A surface that mixes nonpolar side chains, basic residues and a stretch of glycine and alanine sets a binder several chemical tasks: covering the hydrophobic parts, pairing the charges and fitting against exposed backbone. Here that surface belonged to a SnoaL-like domain-containing protein from Pseudonocardia, and the binder was a nanobody. All complexes were modeled, so structures and binding outcomes alike are predictions rather than measurements.

Target sequence: MFEALAGALAAREWDTAAELYAEDVQVTNRFDPDGPVTKTGRAAVRDFFVGLGSKLDSLTIERPTLYPGSDPEYLTAEFDFAAIAGGGAAKFTLPAVFILRVRDGLIIESRDYIGPRQS

Starting nanobody: QVQLQESGGGLVQAGGSLRLSCAASGYPFSELDMGWYRQAPGKEREFVAAISPGGSTDYADSVKGRFTISRDNAKNTVYLQMNSLKPEDTAVYYCAAVRLFPDLDTYWGQGTQVTVSS

Folding the sequences together gives this model.
């Protein structure tokens, strides 16, 4: 499932990526500079991915490590986002951790910790 | 909100050199990815070179070994040193800046003409 998300993002298939999320999913970005921001629903997740695609030339998930939780619904993914923007003017990585709750093959909750750019 | 001003273009003979400058304002320069692009008449804008906040560089294959991008954070300026110029380098050269935060966006300068005569 996480591999499918990584593949869809790399392929710029935003609808495919969004379909990995439950219709009533909750996604929280804990490090948003204006405080934690929660997106509710698959449509909001899709709009977010489409918005990223409009600003990025490339977005990939690199070298993910998956940590199953003691609760079988929970999965933690540690990885780097690798991105290209500005027609190639910016190439950068952001370290990230997603704490995922998964039910019936769909993400029903995601807590996203996306760190600052590595200099 | 990021403002970019290019300078240093002009007419030069093949084999010559030019140094382009791009001054940036309106955002902390040390946090910007900076790049140079060019557009020849009748062609699409193409990537030339980029430099990250940390100083990592990247170049188009057509300019590797001839062009050098650098930055001076104290002067809020990015440079493009262009050596061994060829008529094929004739173009308008544009400075670009990528702001990652708070929202990712790309800013462009007005361009400076470089003409290389044979």
């Amino acid at each position: 499932m996480f591999e499918a998300l990584a593949g869809a993002l790399a392929a710029r298939e935003w609808d495919t990526a969004a379909e990995l999320y439950a219709e009533d999913v909750q996604v929280t970005n804990r490090f948003d500079p204006d405080g934690p921001v929660t997106k509710t629903g698959r449509a909001a997740v899709r709009d977010f991915f489409v918005g990223l695609g409009s600003k990025l030339d490339s977005l990939t998930i690199e070298r993910p490590t998956l940590y199953p939780g003691s609760d079988p619904e929970y999965l933690t993914a540690e990885f780097d986002f690798a991105a290209i923007a500005g027609g190639g003017a910016a190439k950068f990585t952001l370290p990230a951790v997603f704490i995922l709750r998964v039910r019936d093959g769909l993400i029903i909750e995601s807590r996203d910790y996306i760190g600052p750019r590595q200099s | 909100q990021v403002q970019l001003q290019e300078s240093g273009g002009g007419l030069v003979q093949a084999g010559g050199s030019l140094r382009l400058s791009c001054a940036a304002s309106g955002y902390p320069f040390s946090e910007l990815d900076m790049g140079w692009y060019r557009q020849a008449p009748g062609k699409e804008r193409e990537f030339v070179a980029a430099i990250s906040p940390g100083g990592s560089t990247d170049y188009a294959d057509s300019v590797k070994g001839r062009f050098t991008i650098s930055r001076d954070n104290a002067k809020n300026t990015v440079y493009l040193q262009m050596n061994s110029l060829k008529p094929e380098d004739t173009a308008v050269y544009y400075c670009a800046a990528v702001r990652l935060f708070p929202d990712l966006d790309t800013y462009w300068g007005q361009g400076t003409q470089v003409t290389v005569s044979s």

Nanobody numbering is sequential along the chain. Each variant was made from the current lead, initially the starting design, and compared with it.

## Variant 1

G35E/A50I/L104I was predicted to be harmful, and no reliable complex emerged. The binder's Gly35 (CDR1) and Ala50 (CDR2) had sat by target Ala89, while Leu104 (CDR3) had rested against target Lys55, Ala85 and Phe92. Larger side chains may have crowded the approach to Ala89.

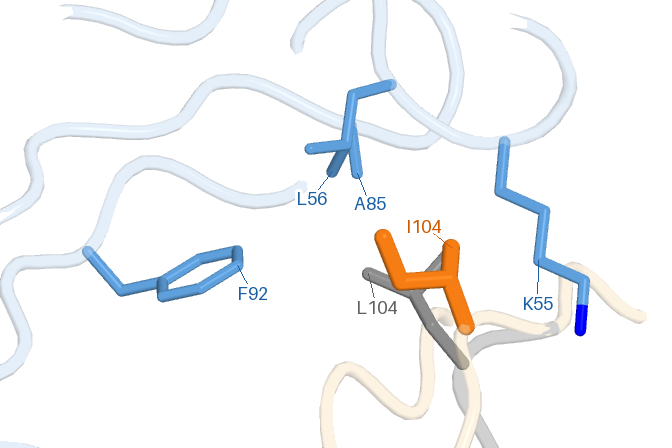
L104I laid onto the earlier pose near target Lys55, Leu56, Ala85 and Phe92, with the old side chain gray, the new one orange and target residues blue. Dashes in these pictures mark polar contacts in a single prediction; some don't hold up in repeat predictions, and the text doesn't count them.

## Variant 2

S52E/V98A was expected to hurt badly, leaving the binding mode uncertain. In the lead, Ser52 of CDR2 grazed target Arg117, and Val98 of CDR3 covered target Ala85 and Ala90. Trimming the valine may have opened a gap over those small residues.

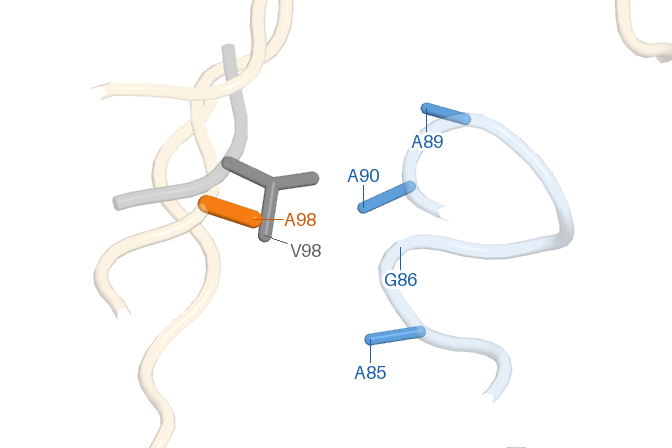
V98A beside target Ala85, Gly86, Ala89 and Ala90.

## Variant 3

S52A/D58L/L104M gave a much poorer predicted binder that could not be placed reliably. Asp58 in CDR2 had formed a salt bridge with target Lys91, which leucine cannot do. Losing Ser52's hydroxyl or Leu104's branched shape could also have mattered.

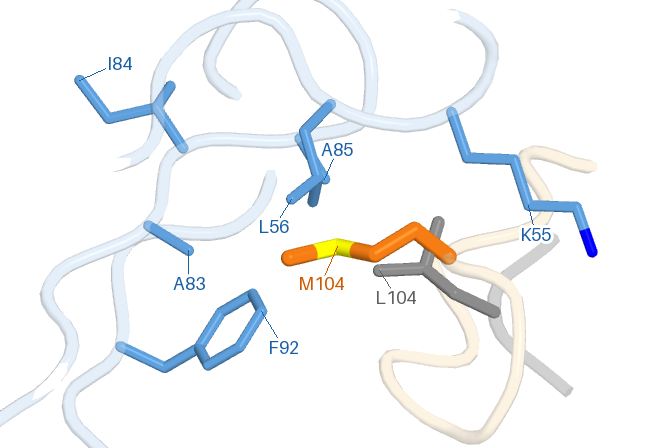
L104M laid onto the earlier pose among target Lys55, Leu56, Ala85 and Phe92.

## Variant 4

P53N/L100F was predicted to impair binding, with no dependable pose. The binder's Pro53 (CDR2) and Leu100 (CDR3) had both leaned on target Arg117, and Leu100 also met target Phe92. Asparagine, more polar and flexible than proline, may have supported the arginine less well.

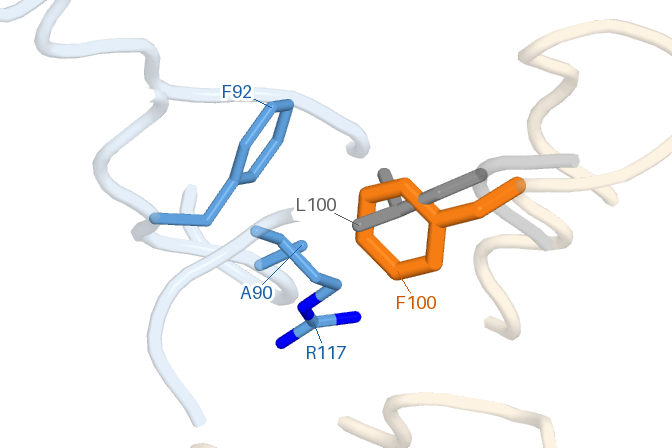
L100F near target Ala90, Phe92 and Arg117.

## Variant 5

D33S/M34I was predicted to be very harmful, and its placement was unresolved. In CDR1, Asp33 had lain against target Ala90 and paired with target Arg117, whereas Met34 only brushed target Ala89. Losing the charge pair was a plausible cause.

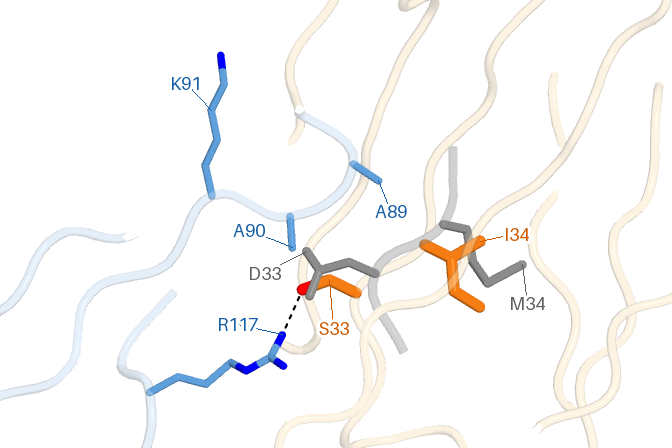
D33S and M34I near target Ala89, Ala90, Lys91 and Arg117.

## Variant 6

For D33M/A50L/V98Y, predicted binding was severely impaired and no convincing complex formed. The edits removed the acid facing target Arg117 and added bulk where the binder's Ala50 and Val98 had met target Ala89, Ala85 and Ala90. Either change could have unseated the nanobody.

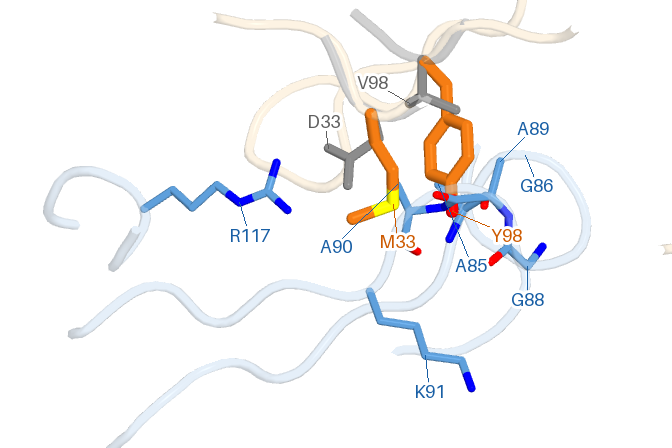
D33M and V98Y laid onto the earlier pose near target Ala85, Ala89, Ala90 and Arg117.

## Variant 7

M34L/G35A was predicted to be helpful and became the current lead. Leu34, like the methionine, only skimmed target Ala89, but Ala35 settled against it where glycine had scarcely reached. The added methyl probably filled a small gap. Framework Tyr37 and Phe47 lost their packing against target Gly87 and Gly88, respectively.

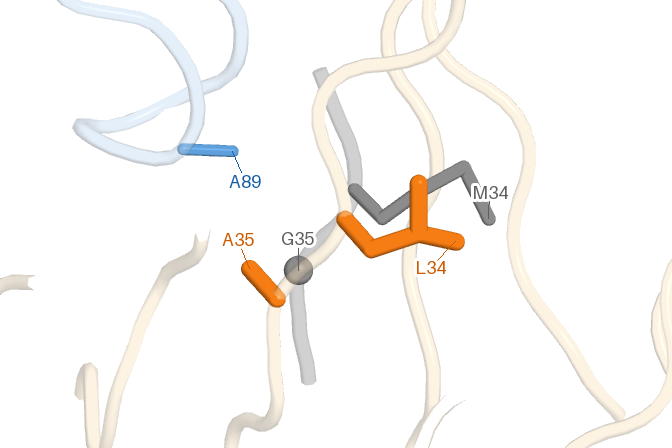
G35A and M34L beside target Ala89.

## Variant 8

D33K/P53E was expected to hurt greatly and yielded no trustworthy pose. The binder's Asp33 and Pro53 had both engaged target Arg117. Lysine in place of the acid probably repelled the arginine, and the new glutamate at position 53 did not rescue the variant.

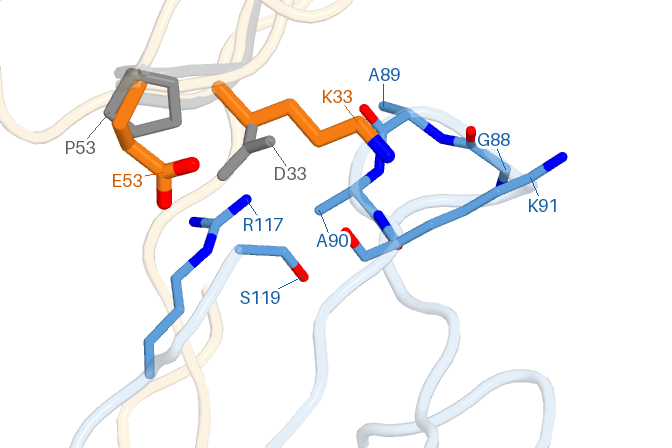
D33K and P53E laid onto the earlier pose near target Ala90, Lys91, Arg117 and Ser119.

## Variant 9

S52Y/T106L was a far poorer predicted binder, with an uncertain orientation. The binder's Ser52 had lightly touched target Arg117 and Ser119, and Thr106 in CDR3 had lain against target Gly86. Both replacements were larger and may have fitted these spots poorly.

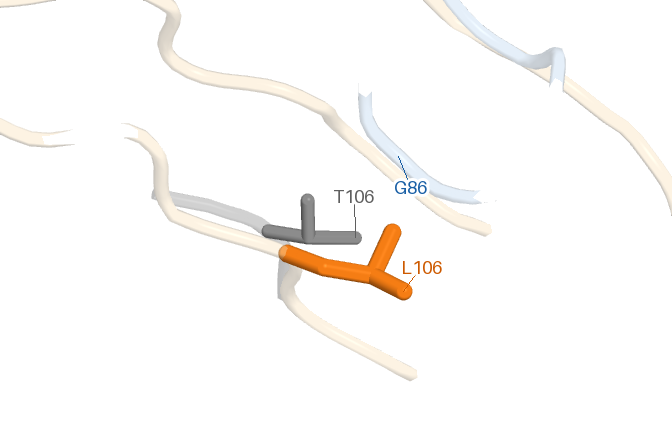
T106L laid onto the earlier pose beside target Gly86.

## Variant 10

L34R/A50S was predicted to impair binding sharply, and no clear pose remained. Both binder positions had bordered target Ala89. Position 34 usually points into a nanobody's core, so arginine may have disturbed the fold, while serine made a nonpolar contact polar.

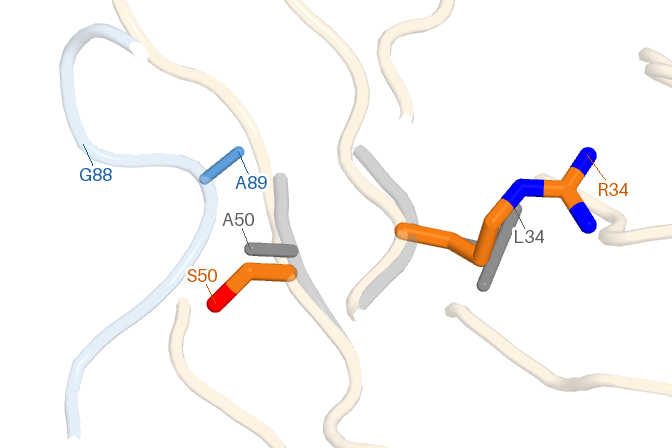
A50S and L34R near target Gly88 and Ala89.

## Variant 11

S56Q/L100P/F101W was predicted to improve binding greatly and took over as the current lead. In CDR3, Phe101 had rested on target Pro33, but Trp101 lay among target Leu52, Leu59, Phe92 and Leu94, a hydrophobic pocket suited to a broad indole ring.

Pro100 gave up the leucine's contacts with target Phe92 and Arg117, and Gln56 in CDR2 just reached target Ser119. Target Lys55 gained a backbone hydrogen bond from the binder's Asp103 and a salt bridge with its Asp105. Proline may have reshaped the loop while tryptophan anchored it, though their contributions were not separated.

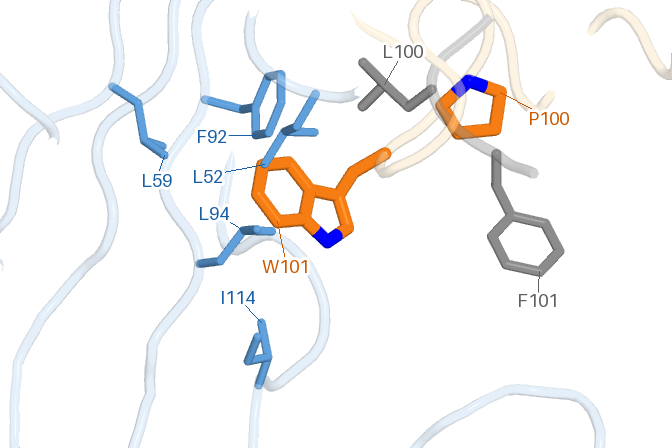
F101W and L100P, with the old binder laid onto the new pose, near target Leu52, Leu59, Phe92, Leu94 and Ile114.

## Variant 12

P53G/D103S was expected to hurt. Gly53 lost the proline's contact with target Arg117, and the binder's Thr106 slipped off target Gly86. Ser103 kept the backbone hydrogen bond to target Lys55 but removed a nearby negative charge, so either edit could have been responsible.

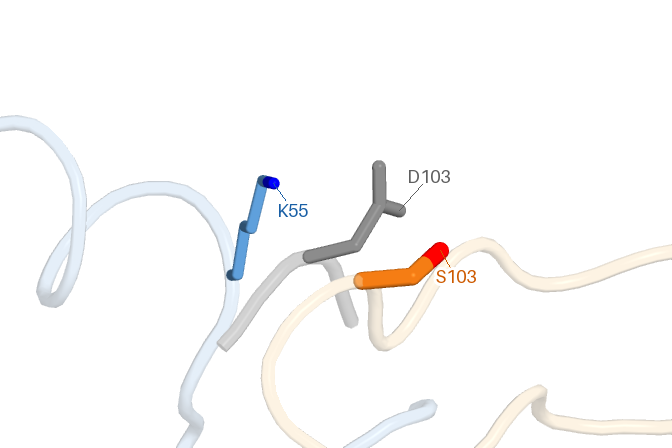
D103S beside target Lys55.

## Variant 13

R99G/W101F/T106A was predicted to be harmful. Phe101 retained target Leu52, Phe92 and Leu94 but missed Leu59, suggesting a less completely filled pocket. Ala106 lost target Gly86. Neither residue at binder position 99 made steady contact, although glycine may have loosened CDR3.

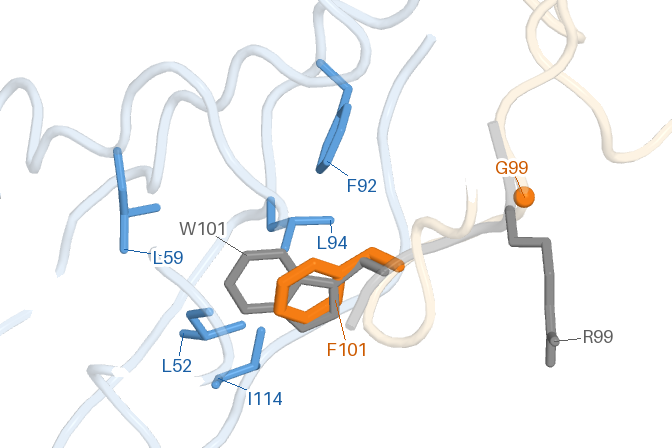
W101F and R99G with target Leu52, Leu59, Phe92, Leu94 and Ile114.

## Variant 14

With D105Y/T106S, the nanobody was a poorer predicted binder. Tyr105 lay against target Lys55 but could not replace the aspartate's salt bridge. Ser106, lacking threonine's methyl, lost target Gly86. Both losses plausibly contributed.

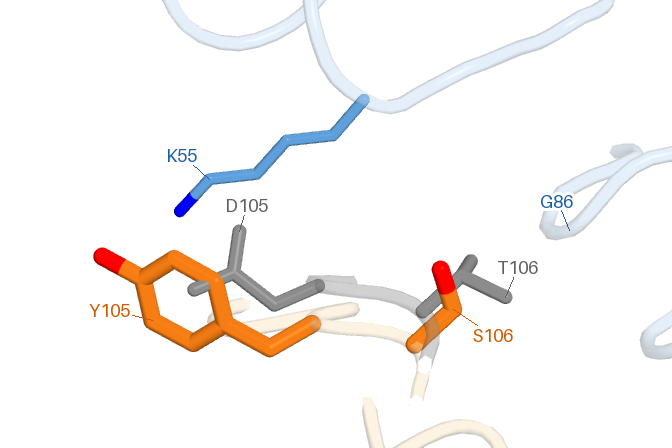
D105Y and T106S near target Lys55 and Gly86.

## Variant 15

D33Y/W101F/T106L was predicted to be severely harmful. Tyr33 touched target Ala90, Phe92 and Arg117, but the salt bridge was gone. Phe101 kept target Phe92 and Leu94 and reached Ile114, while losing Leu52 and Leu59. Leu106 no longer met target Gly86. The new nonpolar contacts apparently could not offset these losses.

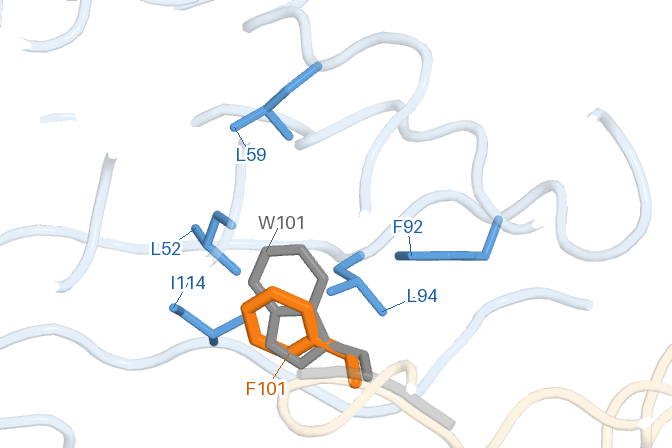
W101F among target Leu52, Leu59, Phe92, Leu94 and Ile114.

## Variant 16

E31R/R99K was expected to help and was carried forward as the current lead. Arg31 in CDR1 grazed target Pro33, where glutamate had made no steady contact, and Lys99 stayed clear of the target like the arginine before it. The binder's Asp103 gained a salt bridge with target Lys55. The edited residues' own contacts explained little, so the benefit may have been indirect.

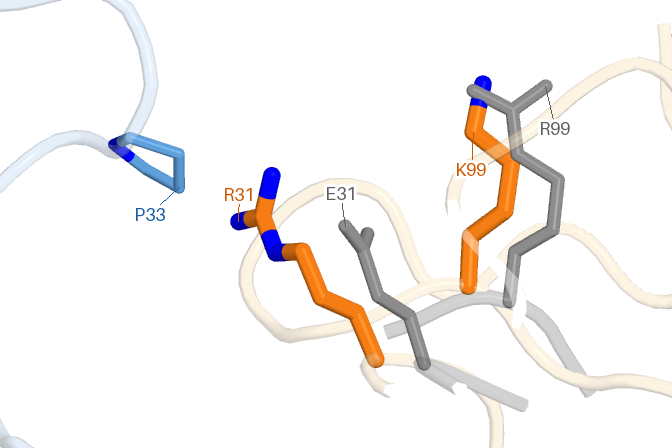
E31R and R99K with target Pro33.

## Variant 17

S52E/G55S was predicted to impair binding. Glu52 turned the serine's glancing contacts into a salt bridge with target Arg117 and a hydrogen bond to target Ser119, while binder position 55 stayed off the target. These contacts did not explain the decline. Serine may have strained a CDR2 turn suited to glycine.

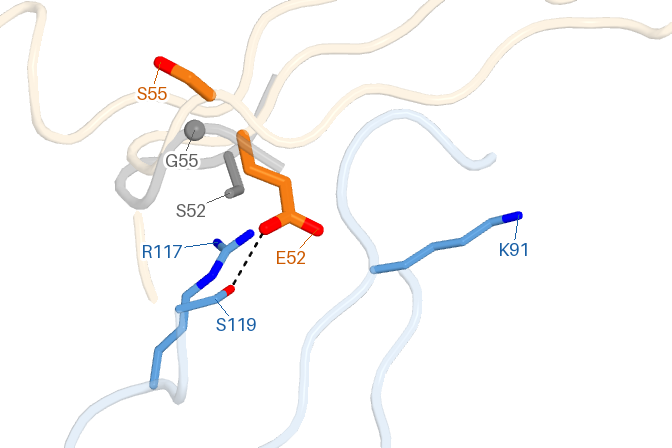
S52E and G55S near target Lys91, Arg117 and Ser119.

## Variant 18

W101F/P102I produced a poorer predicted binder. The lead's Trp101 had by now reached target Leu52, Leu59, Phe81, Phe92, Leu94 and Ile114, and phenylalanine missed Leu59 and Phe81. Ile102 kept target Phe48 but lost the proline's contact with target Pro33. Both edits probably loosened the fit of the CDR3 tip.

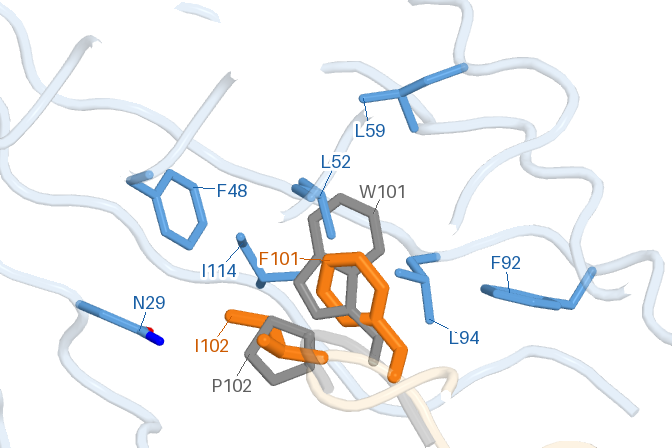
W101F and P102I among target Phe48, Leu52, Leu59, Phe92, Leu94 and Ile114.

## The final design

The best design was variant 16, carrying E31R/M34L/G35A/S56Q/R99K/L100P/F101W. It was a far better predicted binder than the starting nanobody, and its interface was modeled with confidence.

Final sequence: QVQLQESGGGLVQAGGSLRLSCAASGYPFSRLDLAWYRQAPGKEREFVAAISPGGQTDYADSVKGRFTISRDNAKNTVYLQMNSLKPEDTAVYYCAAVKPWPDLDTYWGQGTQVTVSS

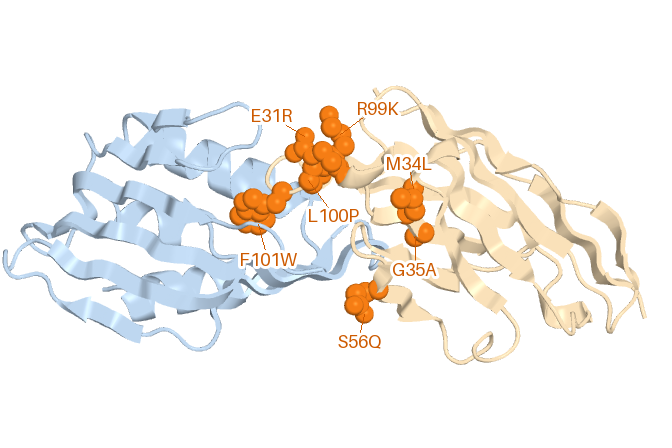
The whole final complex, with the target pale blue, the binder pale orange and side chains that differ from the start as orange spheres.

## What the target wants

The predictions favor a large aromatic at binder position 101, with tryptophan filling the pocket of target Leu52, Leu59, Phe81, Phe92, Leu94 and Ile114. Beside it, the binder's Pro102 covers target Pro33 and Phe48, and Leu104 covers target Lys55, Leu56, Ala85 and Phe92. They also favor acids opposite the target's basic residues: Asp33 for Arg117, Asp58 for Lys91, and Asp103 and Asp105 for Lys55.

The target's stretch from Gly86 to Ala90 appears to suit compact partners, namely Ala35, Ala50, Val98 and Thr106, with framework Tyr37 hydrogen-bonding to its backbone. Pro53 supplies a nonpolar rest for target Arg117.

Because edits always came in groups, these preferences are inferences. The predictions argue against removing the acids, especially Asp33, shrinking Trp101, trimming Val98 or Thr106, or adding bulk opposite the glycine and alanine stretch. Every variant that replaced Ser52 also fared worse, even one with a new salt bridge, so extra contacts alone did not make a better predicted binder.